Scientist: The target is a SnoaL-like domain-containing protein from a Rhodobiaceae bacterium: MSDNDEDIDIIKKLHNKYFELLSDNNMDELENLFSYPSAFKGFLNEIDIASDREDLKRVYEKLVSSAPQSDLDANITTSTELKNSIPYKLRDDTYVIIMEYSQYKEDKSEFFTGRACYLFTRSDDDWKISGVF

The starting nanobody is: QVQLVESGGGLVQAGGSLRLSCAASGITGNFLLMAWYRQDPGKQRALVARIGFLGSTYYDDSVKGRFTISRDNAKNTVHLQMNSLKPEDTAVYYCNAFRFIRREHYWGQGTQVTVSS

The predicted pose of the binder on its target:
């Protein structure tokens, strides 16, 4: 297995762990997956920076609060499907994952398709998430 | 696994107050968002108030200035202080929490609030 294949496997596992922890609302463990500072955009009006573990909680609350009302409306039952997760090497210590996803109504009709970008950096042989866009 | 249990409902005269409480269990960590909804017979549940982990709030216009949502992260509870109650506030009130990324909502069983004139 090449060094690139090993890095890609680690980064994909880290990305999967990220979604697992978000799904369980496990912010304490989620904070361990990030380097600090980390940059965020998504639905935010401006780029925000999480400076440390406590700041990450603030950023995520702001991110969720900025979501479209259709995401927050409990009368709409939806699901999210992660369709593609494509890693791109920028440098030996830097990868990006471009993720495509679709969101569905309760009747399984698709109502949204989007993309998100995840930045991964390595320090001291330890891969971390450094940005979410 | 996740359980939300409401308490504090009941019968009160118009102008009175009630404090609703909801205790969450069966979770790892805290919910990022929690809310109170109300349901009138034959209608969908309607959002009354929502609160984030760090205390950001949203209120339906009909309850602004009268209701206050709050949470205690150490006890994993959320509360709705309902003041200046009106007969129109009569409904079943539900505690709600959701997981943002999966859009899954967890609901309590509801607590009846009845405001008599």
């Amino acid at each position: 297995m090449s060094d690139n294949d090993e890095d890609i496997d680690i980064i994909k596992k880290l990305h999967n762990k990220y979604f697992e922890l978000l799904s369980d609302n496990n912010m304490d463990e989620l904070e361990n997956l990030f380097s600090y500072p980390s940059a965020f955009k998504g639905f935010l009006n401006e780029i925000d920076i999480a400076s440390d573990r406590e700041d990450l909680k603030r950023v995520y609350e702001k991110l969720v609060s900025s979501a479209p009302q259709s995401d927050l409306d409990a009368n709409i039952t939806t699901s999210t499907e992660l369709k593609n997760s494509i890693p791109y090497k920028l440098r030996d210590d830097t990868y990006v994952i471009i993720m495509e996803y679709s969101q569905y109504k309760e009747d399984k009709s698709e109502f949204f398709t989007g993309r998100a970008c995840y930045l991964f950096t390595r320090s001291d042989d330890d891969w971390k998430i450094s940005g979410v866009f | 696994q996740v359980q939300l249990v409401e308490s504090g409902g009941g019968l009160v005269q118009a102008g009175g107050s009630l404090r609703l409480s909801c205790a969450a269990s069966g979770i790892t960590g805290n919910f990022l968002l929690m809310a109170w909804y109300r349901q009138d017979p034959g209608k969908q549940r309607a959002l009354v108030a929502r609160i984030g982990f760090l205390g950001s709030t949203y209120y339906d216009d009909s309850v602004k200035g009268r209701f206050t949502i709050s949470r205690d992260n150490a006890k994993n509870t959320v509360h709705l202080q309902m003041n200046s109650l009106k007969p129109e506030d009569t409904a079943v009130y539900y505690c709600n929490a959701f997981r943002f990324i999966r859009r899954e909502h967890y609901w309590g069983q509801g607590t009846q609030v009845t405001v008599s004139s």

How does it sit?

Colleague: All structures and outcomes here are computed, with a model's rating of the interface standing in for measured binding. Numbering is sequential along each chain, not by an antibody scheme. The binder's CDR2 loop hydrogen-bonds to target Glu61, while CDR3 spans target Phe19, Leu22, Ser23, Val64 and Asp71. Its framework meets target Ala74 and Asn75.

Scientist: The first candidate has Ser56 to Thr and Phe100 to Asn. The serine hydrogen-bonds to target Glu61, and the ring lies against target Val64 and Ala67. What happens?

Colleague: The pair is predicted to be tolerated, and the starting design remains the incumbent. Thr56 touches Glu61 without that bond, and Asn100 only grazes target Leu22. The contacts don't explain why these losses cost so little.

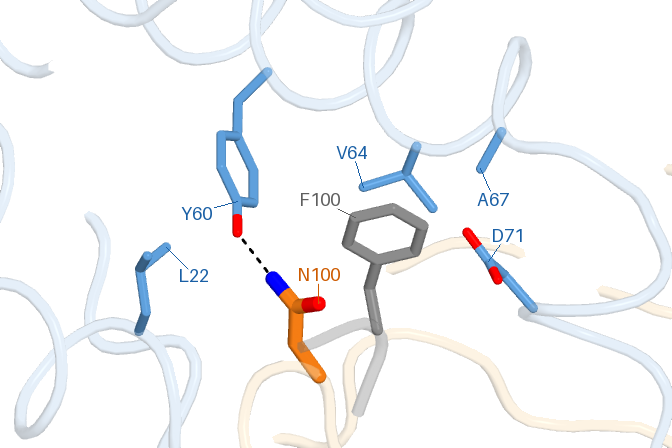
Phe100 to Asn near target Leu22, Val64 and Ala67, with the old side chain gray, the new one orange and the target blue. In every panel, a dashed line is a polar contact in that particular model; the text follows the consensus of the predictions, so the two can differ.

Scientist: What about Leu54 to Phe with Arg102 to Ile? Leu54's backbone bonds to target Glu61, and Arg102 bonds to target Ser23.

Colleague: That candidate underperforms in silico. It has no reliable pose, so neither mutation can be singled out.

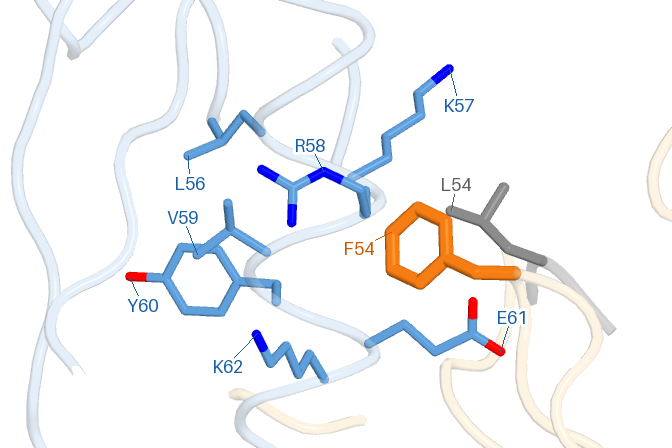
Leu54 to Phe, overlaid on the earlier pose, near target Lys57, Arg58 and Glu61.

Scientist: Binder Arg99 bonds to target Ser23's backbone and forms a salt bridge with target Asp24. How does Arg99 to Trp fare?

Colleague: It is level by the score and isn't kept. Trp99 retains the backbone bond and leans on Ser23, perhaps offsetting the lost salt bridge.

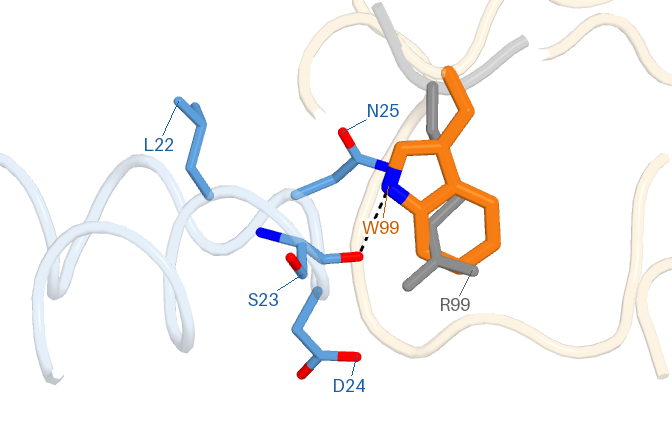
Arg99 to Trp beside target Ser23 and Asp24.

Scientist: And Arg99 to Lys, with the same contacts at stake?

Colleague: It is computed to be neutral, so the incumbent stays. Lys99 only brushes Ser23 and Asp24, suggesting that the arginine's bonds contribute little.

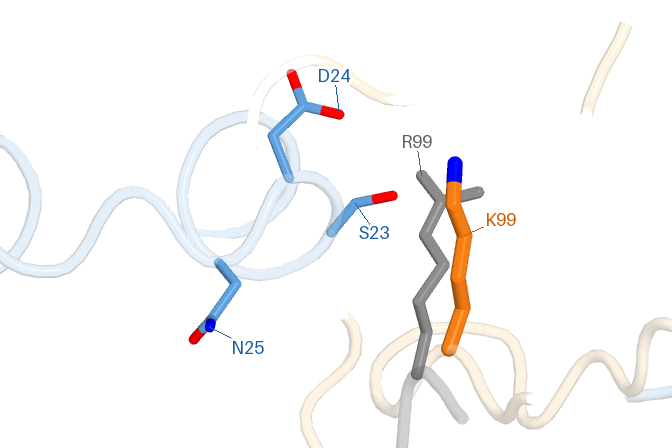
Arg99 to Lys beside target Ser23, Asp24 and Asn25.

Scientist: Next come Gly29 to Asn and Ile101 to Phe. The glycine, in CDR1, has no steady contact, and the isoleucine touches target Phe19 and Leu22.

Colleague: This pair outperforms the start in silico and becomes the incumbent. Asn29 bonds to target Asp24's backbone and meets target Asn25 and Asn26. Phe101 adds target Ser23, while binder Arg99 loses its salt bridge. Broader coverage from either mutation could explain the gain.

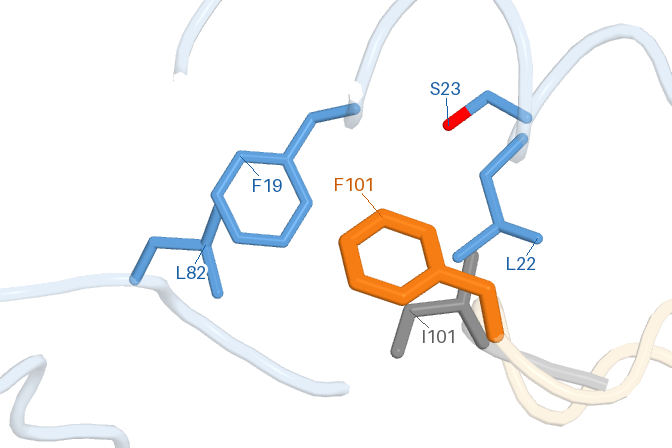
Ile101 to Phe near target Phe19, Leu22 and Ser23.

Scientist: Binder Leu54 now lies along target Lys57, Arg58 and Glu61. What does Leu54 to Ala do?

Colleague: It is predicted to be tolerated, but isn't carried forward. Ala54 touches only Glu61. Contacts in the binder's CDR1 shift from Asn29 to Asn30 and Phe31, which may compensate.

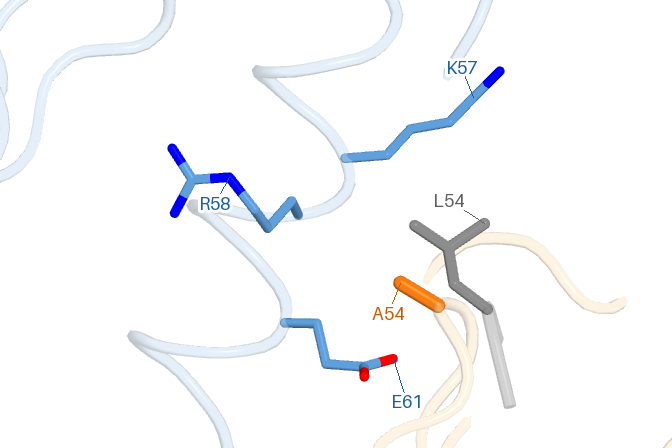
Leu54 to Ala beside target Lys57, Arg58 and Glu61.

Scientist: Take Asn29 to Gly with Ser56 to Thr. Asn29 reaches target Asp24 through Asn26, and Ser56 bonds to target Glu61.

Colleague: The score hardly moves, and the incumbent stands. Thr56 preserves the bonding, while Gly29 scarcely reaches Asp24. Binder Arg99 regains its salt bridge, possibly balancing that loss.

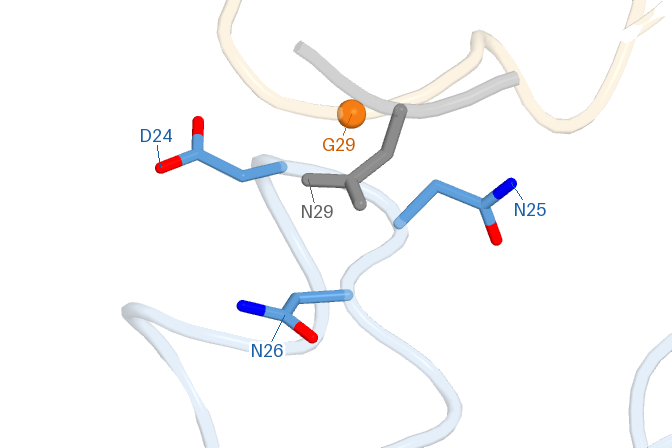
Asn29 to Gly near target Asp24, Asn25 and Asn26.

Scientist: How about Arg99 to Lys with Arg102 to Gln? Arg99 now just skims target Ser23 and Asn25, and Arg102 rests against Ser23.

Colleague: The candidate is superior by the score, and both mutations are kept. Lys99 bonds to Ser23's backbone, and Gln102 adds a backbone-to-backbone hydrogen bond with target Thr80. Binder Phe101 trades target Phe19 and Ser23 for Tyr60 and Leu63. Lys99 alone was neutral on an earlier background, so the benefit may come from the pair reseating CDR3.

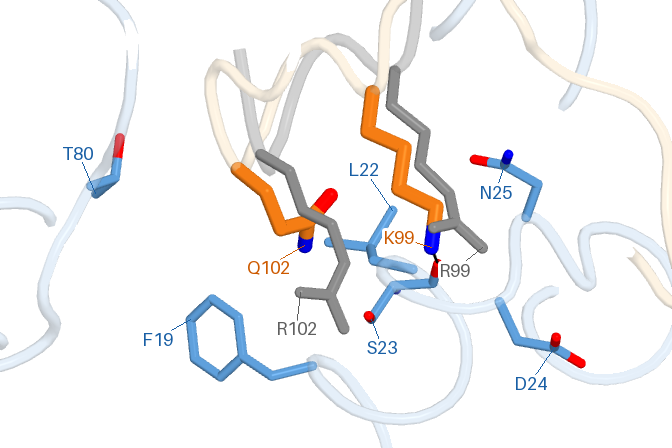
Arg102 to Gln and Arg99 to Lys near target Ser23 and Thr80.

Scientist: Now Asn29 to Trp and Ser56 to Phe. Asn29 hydrogen-bonds to target Asp24, and Ser56 holds target Glu61 by backbone and side chain.

Colleague: Together they are computed to be unfavorable. Trp29 finds no stable contact. Phe56 keeps the backbone bond and reaches target Ser65, but has no hydroxyl for Glu61. Lost hydrogen bonds at either site may be responsible.

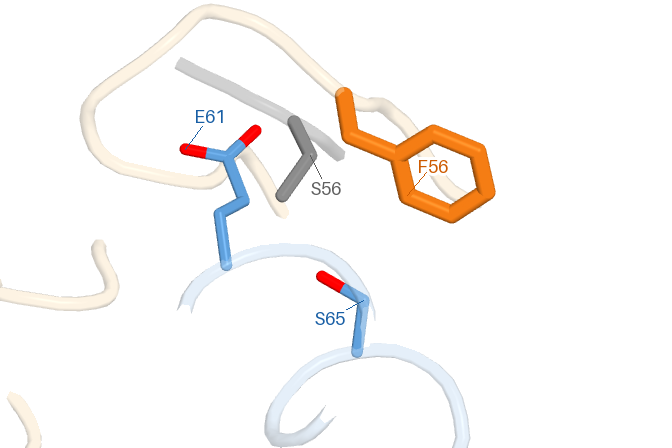
Ser56 to Phe beside target Glu61 and Ser65.

Scientist: What of Gly52 to Lys with Leu54 to Tyr? Gly52 hardly meets target Glu61, while Leu54 touches target Lys57 and bonds to Glu61 through its backbone.

Colleague: They are predicted to be severely damaging. Lys52 reaches target Val64 and Ser65, but binder positions 54 and 55 lose their backbone bonds to Glu61. The added bulk probably displaces the loop.

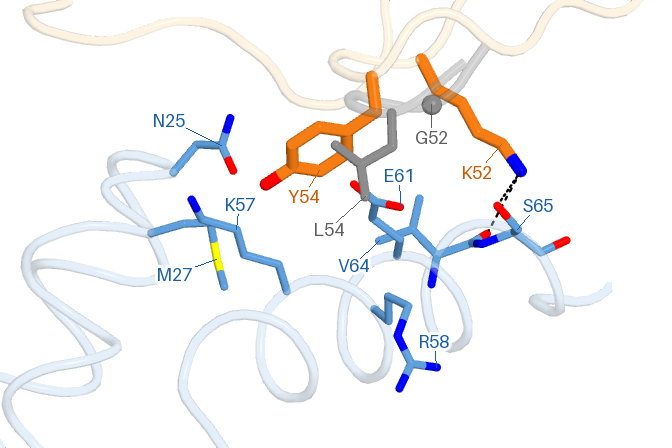
Leu54 to Tyr and Gly52 to Lys near target Lys57, Glu61, Val64 and Ser65.

Scientist: And Ser56 to Thr alone, where the serine bonds to target Glu61?

Colleague: It ties in silico, so serine stays. Thr56 makes the same bonds, presumably because it also carries a hydroxyl. Binder Gln102's bond to target Thr80 disappears without evident cost.

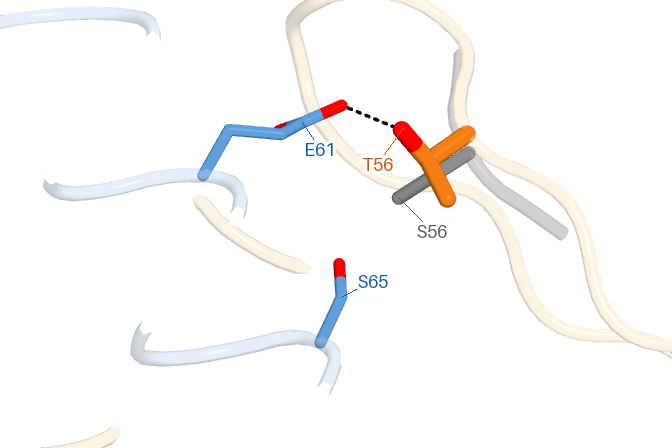
Ser56 to Thr beside target Glu61 and Ser65.

Scientist: Consider Arg50 to Val and Arg103 to Tyr. Arg50 bonds to target Gln69 and touches target Leu72, and Arg103 forms a salt bridge with target Asp71.

Colleague: That candidate is far inferior by the score, and its placement is uncertain. Neither replacement is positively charged, so losing the pairing with Asp71 is a plausible cause, though the mutations aren't separated.

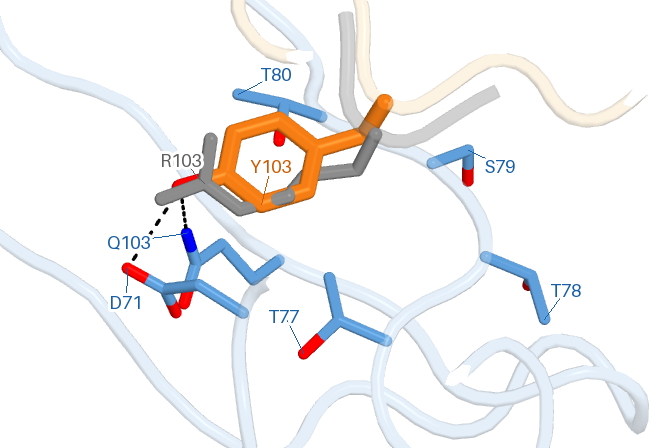
Arg103 to Tyr near target Asp71, Thr77 and Ser79.

Scientist: Binder Leu33 sits against target Val64. What follows from Leu33 to Phe?

Colleague: It underperforms the incumbent in silico. Phe33 touches target Glu61 as well as Val64, and binder Gly55 loses its bond to Glu61. The larger ring may crowd the neighboring CDR2.

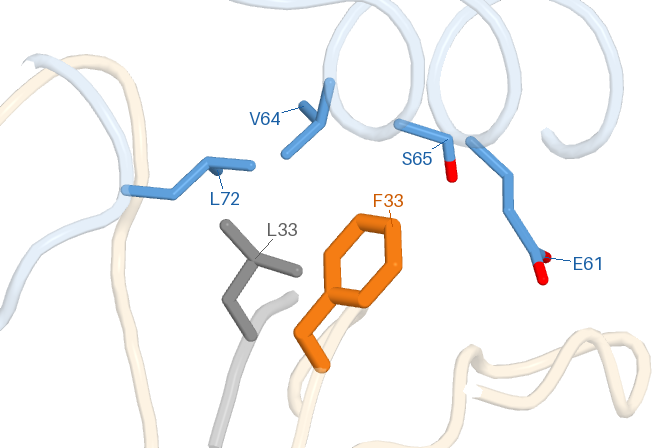
Leu33 to Phe near target Glu61 and Val64.

Scientist: Then there is Asn29 to Ser with Leu54 to Glu. Asn29 contacts target Asp24 through Asn26, and Leu54 contacts target Lys57 and Glu61.

Colleague: The combination is predicted to be damaging. Ser29 makes no lasting contact, and Glu54 only brushes leucine's former partners. Repulsion between Glu54 and the target's Glu61 could contribute.

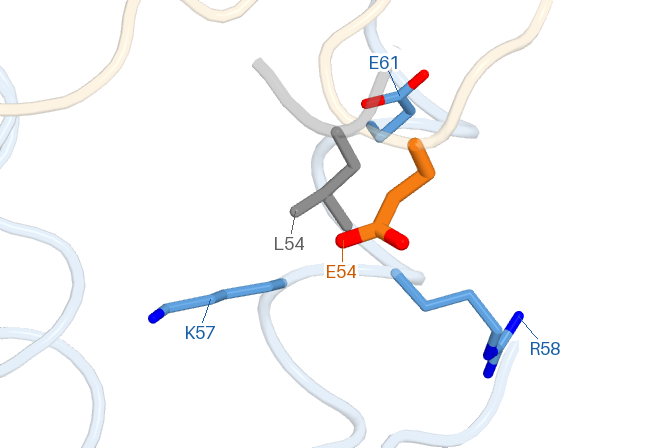
Leu54 to Glu beside target Lys57, Arg58 and Glu61.

Scientist: Binder Leu32, in CDR1, touches target Met27. How does Leu32 to His do?

Colleague: It is computed to be strongly favorable and joins the incumbent. His32 hydrogen-bonds to target Leu22's backbone and nestles against target Ser23, Asn25 and Val64. Binder Asn30 and Phe53 also engage Asn25, although Asn29 and Lys99 lose bonds to the target's backbone. A ring that can both pack and hydrogen-bond probably suits this partly polar site better than leucine.

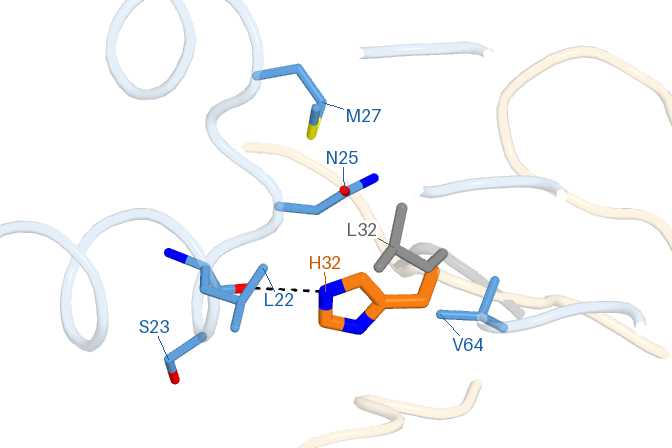
Leu32 to His among target Leu22, Ser23, Asn25, Met27 and Val64.

Scientist: What about Phe98 to Leu with Lys99 to Ala? Phe98 rests on target Leu72, and Lys99 now only grazes target Ser23.

Colleague: By the score, the pair is markedly inferior. Leu98 still touches Leu72, and Ala99 has no steady partner. Binder Phe53 loses target Tyr60, and binder Phe101 loses target Leu63, so the smaller side chains may support the loops less well.

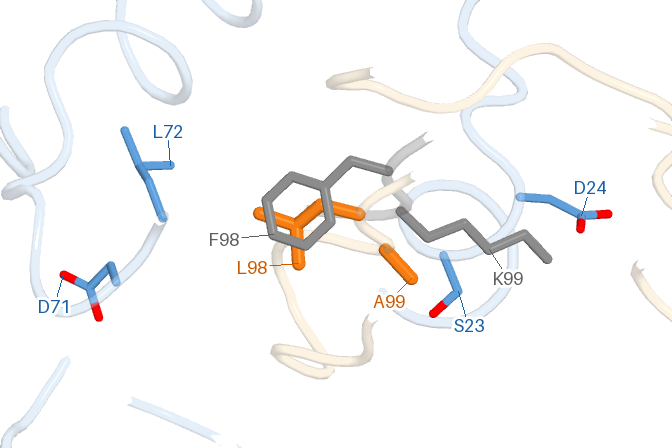
Phe98 to Leu and Lys99 to Ala near target Ser23 and Leu72.

Scientist: Binder Gly55 bonds to target Glu61 through its backbone. What does Gly55 to Gln give?

Colleague: It underperforms by a wide margin in silico. The bond survives, but binder Phe53 loses target Asn25 and Tyr60. Glycine may allow a turn that glutamine strains, though the contacts alone don't establish that.

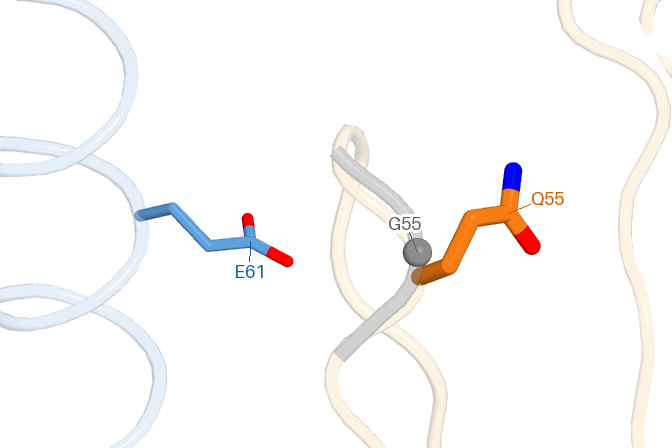
Gly55 to Gln beside target Glu61.

Scientist: Which design is best overall?

Colleague: The one carrying Gly29 to Asn, Leu32 to His, Arg99 to Lys, Ile101 to Phe and Arg102 to Gln. It is far superior to the start by the score, with a confidently predicted interface. Its sequence is: QVQLVESGGGLVQAGGSLRLSCAASGITNNFHLMAWYRQDPGKQRALVARIGFLGSTYYDDSVKGRFTISRDNAKNTVHLQMNSLKPEDTAVYYCNAFKFFQREHYWGQGTQVTVSS

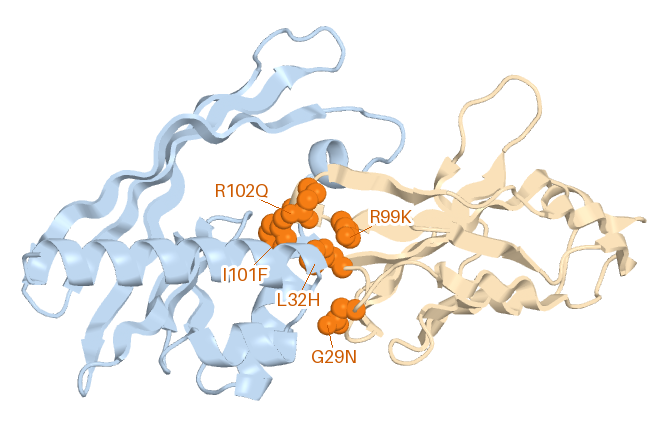
The final complex, with the target pale blue, the binder pale orange and the side chains that differ from the start as orange spheres.

Scientist: So what does this target want from a binder?

Colleague: The predictions favor histidine at binder position 32, bonding to target Leu22's backbone, the only gain traced to a single mutation. Nearby, polar binder residues Thr28, Asn29 and Asn30 meet target Asp24 through Asn26.

They also favor a CDR2 whose backbone cradles target Glu61, with glycine at 55, probably glycine at 52, leucine or alanine at 54, and serine or threonine at 56. Binder phenylalanines 53, 98, 100 and 101 cover a largely hydrophobic surface including target Leu22, Tyr60, Val64 and Leu72, though Phe100 was replaceable early on. Binder Arg103 pairs with target Asp71, and the framework rests on target Ala74 and Asn75. Binder Lys99 and Gln102 are favored together near target Ser23.

The predictions argue against glutamine at binder position 55 and phenylalanine at 33. Less certainly, because those mutations came in pairs, they discourage extra bulk or negative charge in CDR2, removing the arginines at 50 and 103, and shrinking positions 98 and 99 together.